A nanobody against a Bacteroidota DUF2185 domain-containing protein

The surface this nanobody covers is a patch of beta strands and their adjoining loops. The strands offer aromatic and other uncharged side chains, while the loops carry acidic ones. Our target is a DUF2185 domain-containing protein from Bacteroidota.

Target sequence: MNKKNFQEPLDTAVITTKYIVFGNSPILYVFHDEDGVWQFHGPEENINEDDAAIIRLDEMIKIDDSILSVSDLPVGWQAMRKDIYSDWRIVSPY

Starting nanobody: QVKLEESGGGLVQAGGSLRLSCAASERLSDRYTVAWFRQAPGAEREFVAVILWSSGKAYYADSVKGRFTISRDNAKVTVYLQMNNLKREDTAVYFCAVSDRRAPILPDSKYDYWGQGTQVTVSS

In silico complex, binder last:
Amino acid sequence: MNKKNFQEPLDTAVITTKYIVFGNSPILYVFHDEDGVWQFHGPEENINEDDAAIIRLDEMIKIDDSILSVSDLPVGWQAMRKDIYSDWRIVSPY
Amino acid sequence: QVKLEESGGGLVQAGGSLRLSCAASERLSDRYTVAWFRQAPGAEREFVAVILWSSGKAYYADSVKGRFTISRDNAKVTVYLQMNNLKREDTAVYFCAVSDRRAPILPDSKYDYWGQGTQVTVSS
């Protein structure tokens, strides 16, 4: 199976949460918004704009390289999974 | 051009509940991101809740999680904010906003359409 990679340079800024970066929360939700910005979220339903974490894409991949499998997610699409052992479900905006 | 009008605000005692409505001038299809913000006197506007309808994922500010719920009607023209166990700190003007971007964390500038706001006042 061909390995997927992000189109963006590895130093691209991505948005995530303090729960993932500092708290060992699993990456369960991936968003590729219409401006080309990537966001990675855990199971937490609470978010705080002041506590959002902005890190490099390569740092994000180092946390959990399974996100490479959804690196081709088109702008405006989302991916989600039940846990880190589950397959990604791809969510169309349409 | 989407026009938004909030309603349902008012005076309520602490511990009470209110349901805010945001009526849209057109159907808000699943591609839109819808959020509630609030602004207390002398404070900056702050995020309250957001929903991405295509996935059904909703997110909440820490201060309201477990007490507030965002939802919509079947016709997708009205968005609700159910507010339970209200506290004095919840006193603010509440705004609904709509964005063409589908992500949970968006700066205010990425919301293209805003309502005029509805006042919520929580008394002791």

Residues are numbered sequentially along each chain, without an antibody numbering scheme. At the outset, the binder's CDR3 lies across target F31, Q39 and H41 and reaches the acidic E34 and D35. CDR2 meets target Y29, F31 and Q78, and the neighboring framework runs along the loop from target E45 to I47.

All structures and effects here come from computer prediction, and none has been checked by experiment. Each step makes substitutions in the baseline, the best binder so far, and is compared with it.

Step 1. L52I, D100K and A103L together have a strongly negative predicted effect. In the baseline, binder L52 rests on target F31, A103 rests on target Q39, and D100 only grazes target E34. The variant has no reliable modelled pose, so its contacts cannot explain the result. A branch near the backbone at 52 or extra bulk at 103 may fit poorly. We keep the starting design.

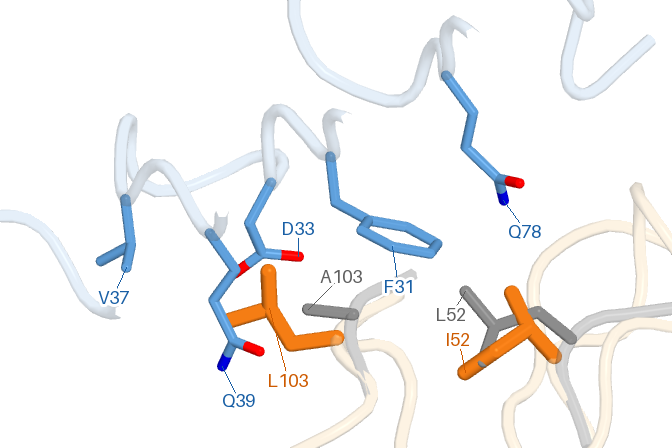
A103L and L52I near target F31, D33 and Q39, with old side chains gray, new ones orange and target residues blue. The close-ups each come from a single predicted structure, whose polar contacts are dashed; some don't hold up in repeat predictions, and the text doesn't count them.

Step 2. S55M, Y59R and R101S are strongly disfavored by the calculation. Binder M55 trades a hydrogen bond to target Q78 for packing on Y29. Binder R59 leaves target E45 and lies along N46, I47 and N48, while S101 replaces a salt bridge to target D35 with a hydrogen bond to D33. The pose shifts, and binder Y60 loses its backbone bond to target E45. The new contacts apparently do not repay these losses.

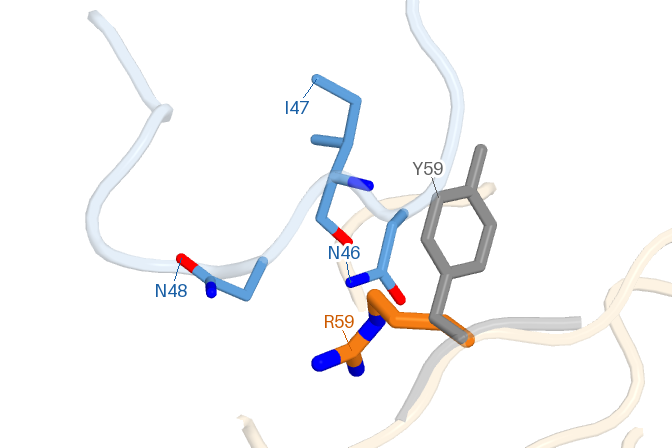
Y59R beside target N46, I47 and N48, with the old binder laid onto the new pose.

Step 3. R31I with P104V is predicted to be very harmful. Binder R31, in CDR1, only brushes target P93, but P104 sits against the rings of target F31 and H41. No dependable pose emerges. Proline both packs well on aromatic rings and restrains a loop, so its loss is a plausible cause, though untested alone.

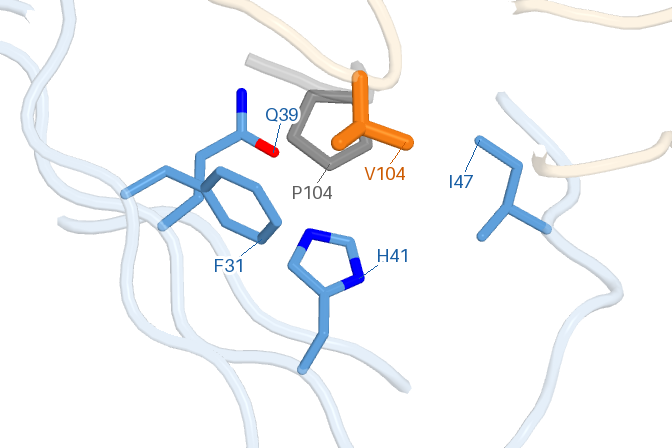
P104V on the earlier pose, near target F31, Q39 and H41.

Step 4. S54I, K57F and R102Y have a positive predicted effect. Binder I54 gives up a hydrogen bond to target Q78 and packs on V91 and P93. Binder F57 keeps the lysine's contact with target Y29 and adds F31 and H41. Binder Y102 loses the arginine's salt bridge to target E34 but retains the backbone bond there and packs on F31 and Q78. Meanwhile, binder R31 picks up a salt bridge to target E34 and a hydrogen bond to Y94. Better coverage of nonpolar surface probably helps, although no single substitution can claim the credit. All three enter the baseline.

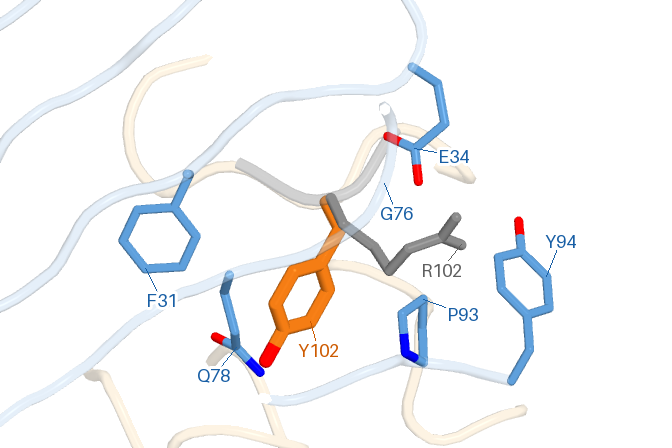
R102Y among target F31, E34, Q78 and P93.

Step 5. For S55R, Y102F and P104V, the predicted effect is sharply negative. The baseline has binder S55 hydrogen bonded to target Q78, Y102 on target F31 and Q78, and P104 on target F31 and H41. The variant cannot be placed with confidence. Position 102 loses only a hydroxyl, which makes the bulky arginine and the missing proline likelier suspects.

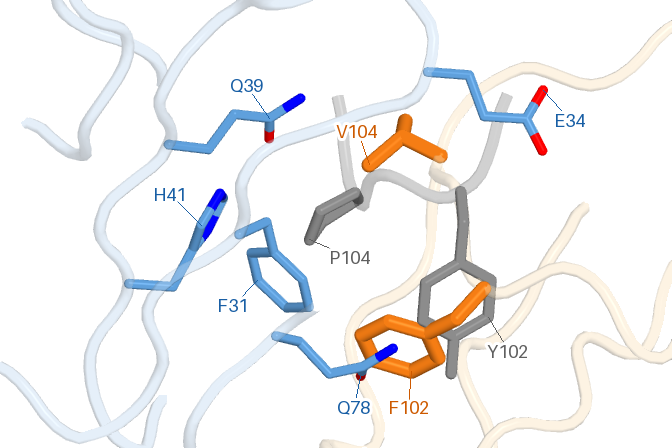
Y102F and P104V near target F31, E34, H41 and Q78.

Step 6. The calculation heavily disfavors R31F with P104A. Phenylalanine cannot supply binder R31's salt bridge to target E34 or its hydrogen bond to Y94, and alanine offers target F31 and H41 less surface than proline does. With no trustworthy pose, these remain possible explanations only.

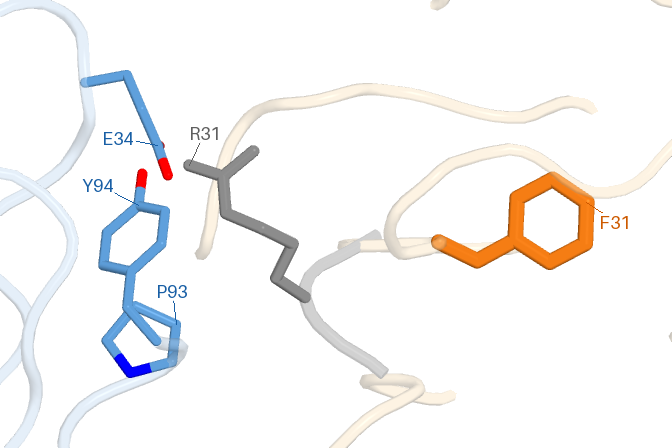
R31F on the earlier pose, beside target E34, P93 and Y94.

Step 7. D100Y, A103H and P104S are predicted to do great harm. Binder D100 is marginal at target E34, and A103 just reaches target D33 and Q39. Both become rings, while the proline against target F31 and H41 becomes small and polar. The model finds no convincing placement, perhaps because this stretch of CDR3 loses its shape.

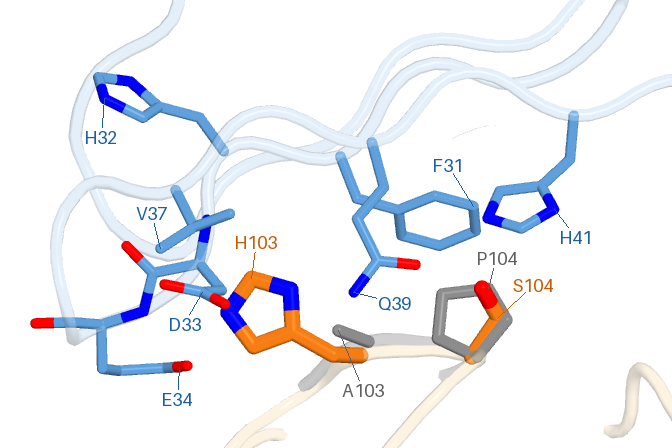
P104S and A103H on the earlier pose, near target F31, D33, Q39 and H41.

Step 8. D100N with Y102K is predicted to be helpful. Binder N100 stays at the fringe of target E34, now without a negative charge. Binder K102 leaves the tyrosine's place on target F31 and Q78, packs on E34, G76 and P93, and forms a salt bridge to E34 while keeping the backbone bond. Binder R31 loses its bonds to target E34 and Y94, and A103 settles on target D33. Both substitutions make CDR3 more positive beside an acidic loop, which may explain the gain. Both are carried forward.

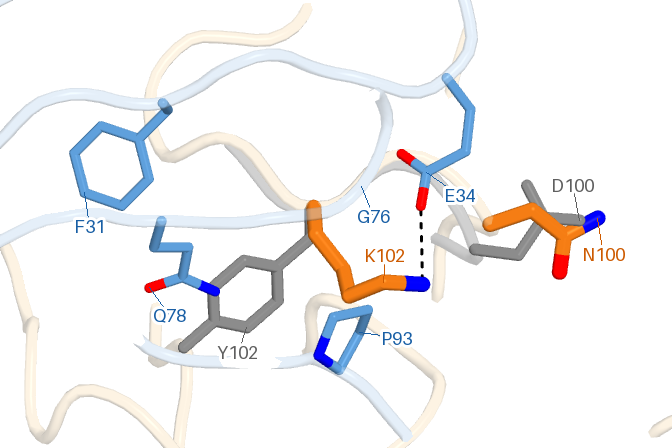
Y102K and D100N near target E34, G76 and P93.

Step 9. S55G and I105K bring a large negative predicted effect. Glycine removes the hydroxyl that binder S55 offers target Q78. Binder I105 nestles among target I15, H41, I47 and A52, a largely nonpolar setting where a lysine charge would probably be costly. There is no reliable pose to confirm this.

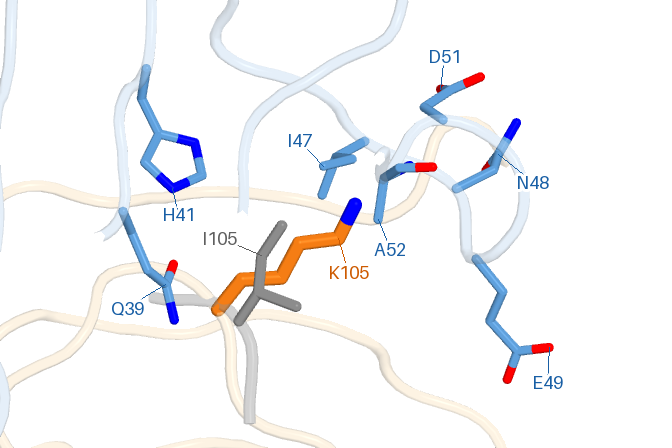
I105K on the earlier pose, near target Q39, H41, I47 and A52.

Step 10. L52M, N100S and R101D are disfavored by a wide margin in the calculation. Binder M52 still packs on target F31, and S100 remains peripheral. Binder D101, however, replaces the salt bridge to target D35 with a negative charge close to D33, E34 and D35. It gains a hydrogen bond to the target E34 backbone, but binder K102 loses both its backbone bond and its salt bridge to that residue. Repulsion is the natural reading.

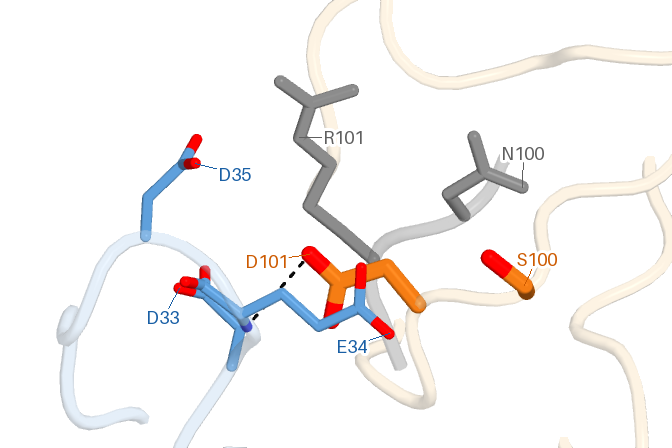
R101D and N100S beside target D33, E34 and D35.

Step 11. The predicted effect of F57K with N100E is strongly negative. Binder K57 keeps contact with target Y29 and gains a salt bridge to E45, but loses F31, and binder Y59 comes away from target H41. Binder E100 hardly meets target E34, yet returns negative charge to its vicinity. Either change could matter, and the new salt bridge does not rescue the pair.

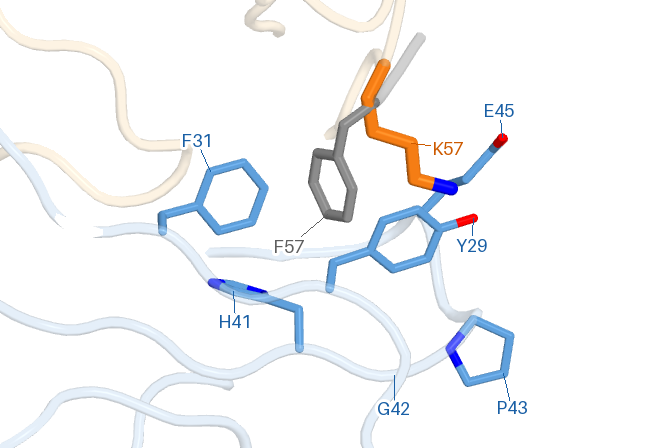
F57K near target Y29, F31, H41 and E45.

Step 12. D30E with I105W is predicted to be severely harmful. Binder D30 only skims target P93, and glutamate is a modest change. Tryptophan is far larger than the isoleucine fitted among target I15, H41, I47 and A52. Crowding seems likely, although the variant gives no credible pose to inspect.

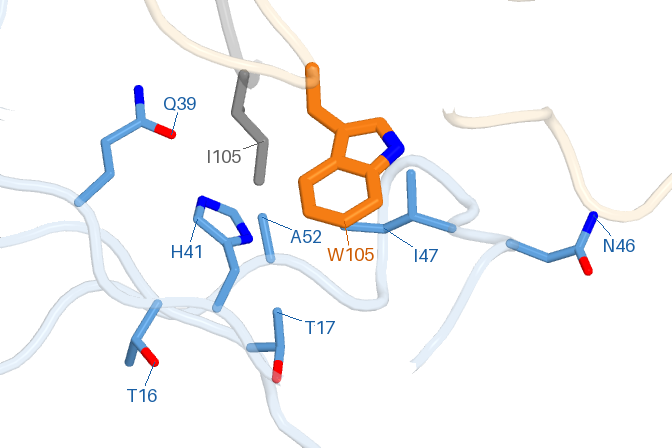
I105W on the earlier pose, near target T17, H41, I47 and A52.

Step 13. L52E, I54W and A58Q are strongly disfavored in the prediction. They put a charge where binder L52 meets target F31, a large ring where I54 meets target V91 and P93, and a longer side chain where A58 grazes target E45. The placement becomes uncertain, so we cannot separate mismatched chemistry from excess size.

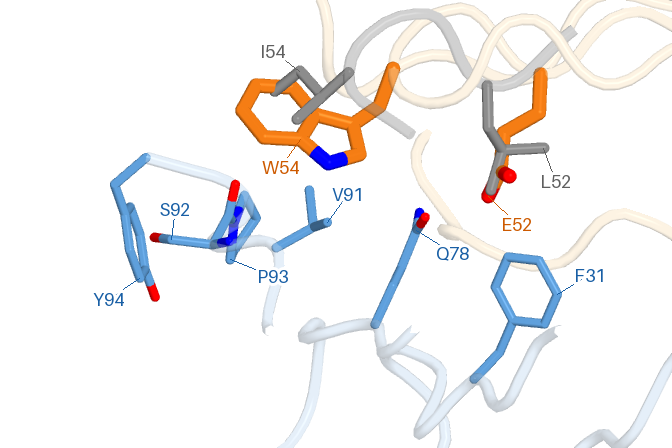
I54W and L52E near target F31, V91 and P93.

Step 14. Y59I with R101A has a large predicted effect, and it is negative. Binder Y59 hydrogen bonds to target H41 and packs on H41, E44, E45 and I47, whereas isoleucine keeps only E45 and I47. Binder A101 loses the arginine's packing on target D33 and D35 and its salt bridge. Binder I105 also slips off target I47. Both shorter side chains seem to lack the reach and polar groups these sites use.

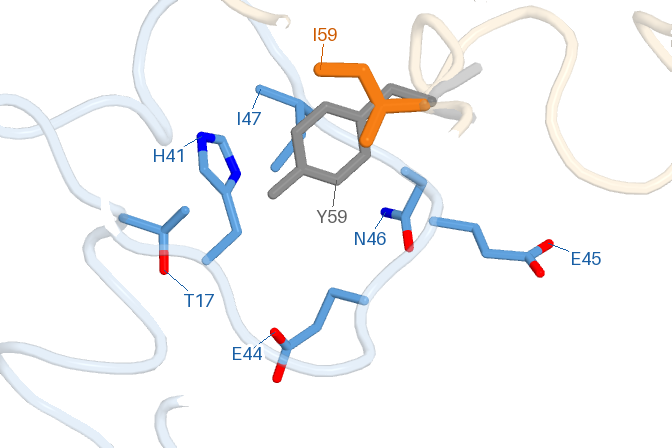
Y59I near target H41, E44, E45 and I47.

Step 15. Y59I paired with I105N is predicted to be highly harmful. Binder position 59 again gives up the hydroxyl available to target H41, and position 105 brings a polar amide to target I15, I47 and A52. No pose is well supported. Both original residues touch target H41 and I47, so the pair may weaken one shared patch.

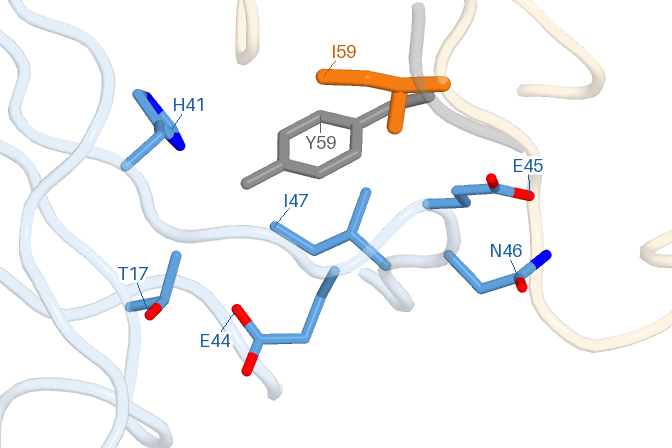
Y59I on the earlier pose, near target H41, E45 and I47.

Step 16. A58T with P104A is heavily disfavored by the calculation. Binder A58 has little contact with target E45, while P104 lies on target F31 and H41. Once more, a variant lacking this proline has no reliable pose, although the threonine could contribute.

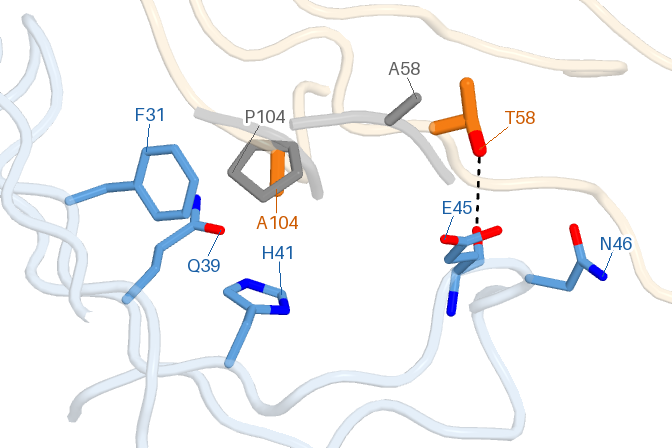
P104A and A58T near target F31, H41 and E45.

Step 17. For F57P and R101H, the predicted effect is deeply negative. Binder P57 touches target Y29 but loses F31, while nearby S55 and Y59 lose their hydrogen bonds to target Q78 and H41, suggesting that proline disturbs CDR2. Binder H101 still packs on target D33 and D35 and hydrogen bonds to D33, but this mostly neutral side chain makes no salt bridge.

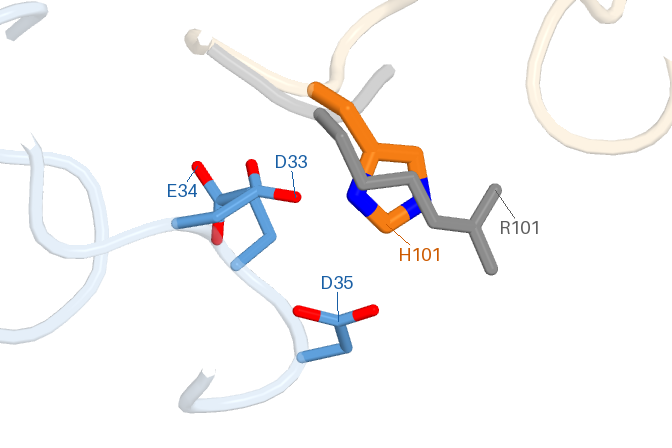
R101H beside target D33, E34 and D35.

The best design overall is the baseline from step 8, carrying S54I, K57F, D100N and R102K. It is predicted to be far better than the starting nanobody, with a confidently modelled interface.

Final nanobody: QVKLEESGGGLVQAGGSLRLSCAASERLSDRYTVAWFRQAPGAEREFVAVILWISGFAYYADSVKGRFTISRDNAKVTVYLQMNNLKREDTAVYFCAVSNRKAPILPDSKYDYWGQGTQVTVSS

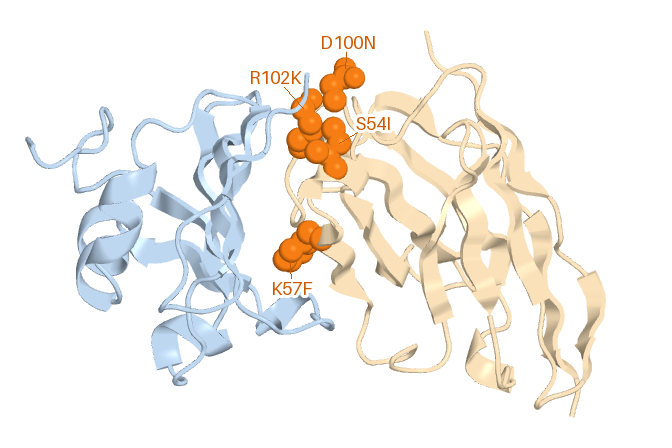
The final complex, with the target pale blue, the binder pale orange and side chains that differ from the start as orange spheres.

So what does this target want? Substitutions always come in groups here, so each preference is an inference. On the strands, the predictions favor nonpolar side chains of fitting size: binder L52 on target F31, I54 on V91 and P93, and F57 on Y29 and F31. In CDR3, they favor P104 against target F31 and H41, I105 among target I15, H41, I47 and A52, and a small A103. Every variant replacing P104 or I105 loses its reliable pose.

At the acidic loop, the predictions favor positive charge, with binder R101 and K110 pairing with target D35, K102 pairing with E34, and a neutral N100 alongside. Position 102 also accommodates tyrosine, which keeps the same backbone bond to target E34. Binder S55 and Y59 supply hydrogen bonds to target Q78 and H41, and the backbone of binder Y60 holds the target loop from E45 to I47.

The predictions argue against acids at binder positions 100 and 101, against charge or extra bulk at 52 and 105, and against giving up the proline at 104, the arginine at 101 or the aromatic rings at 57 and 59.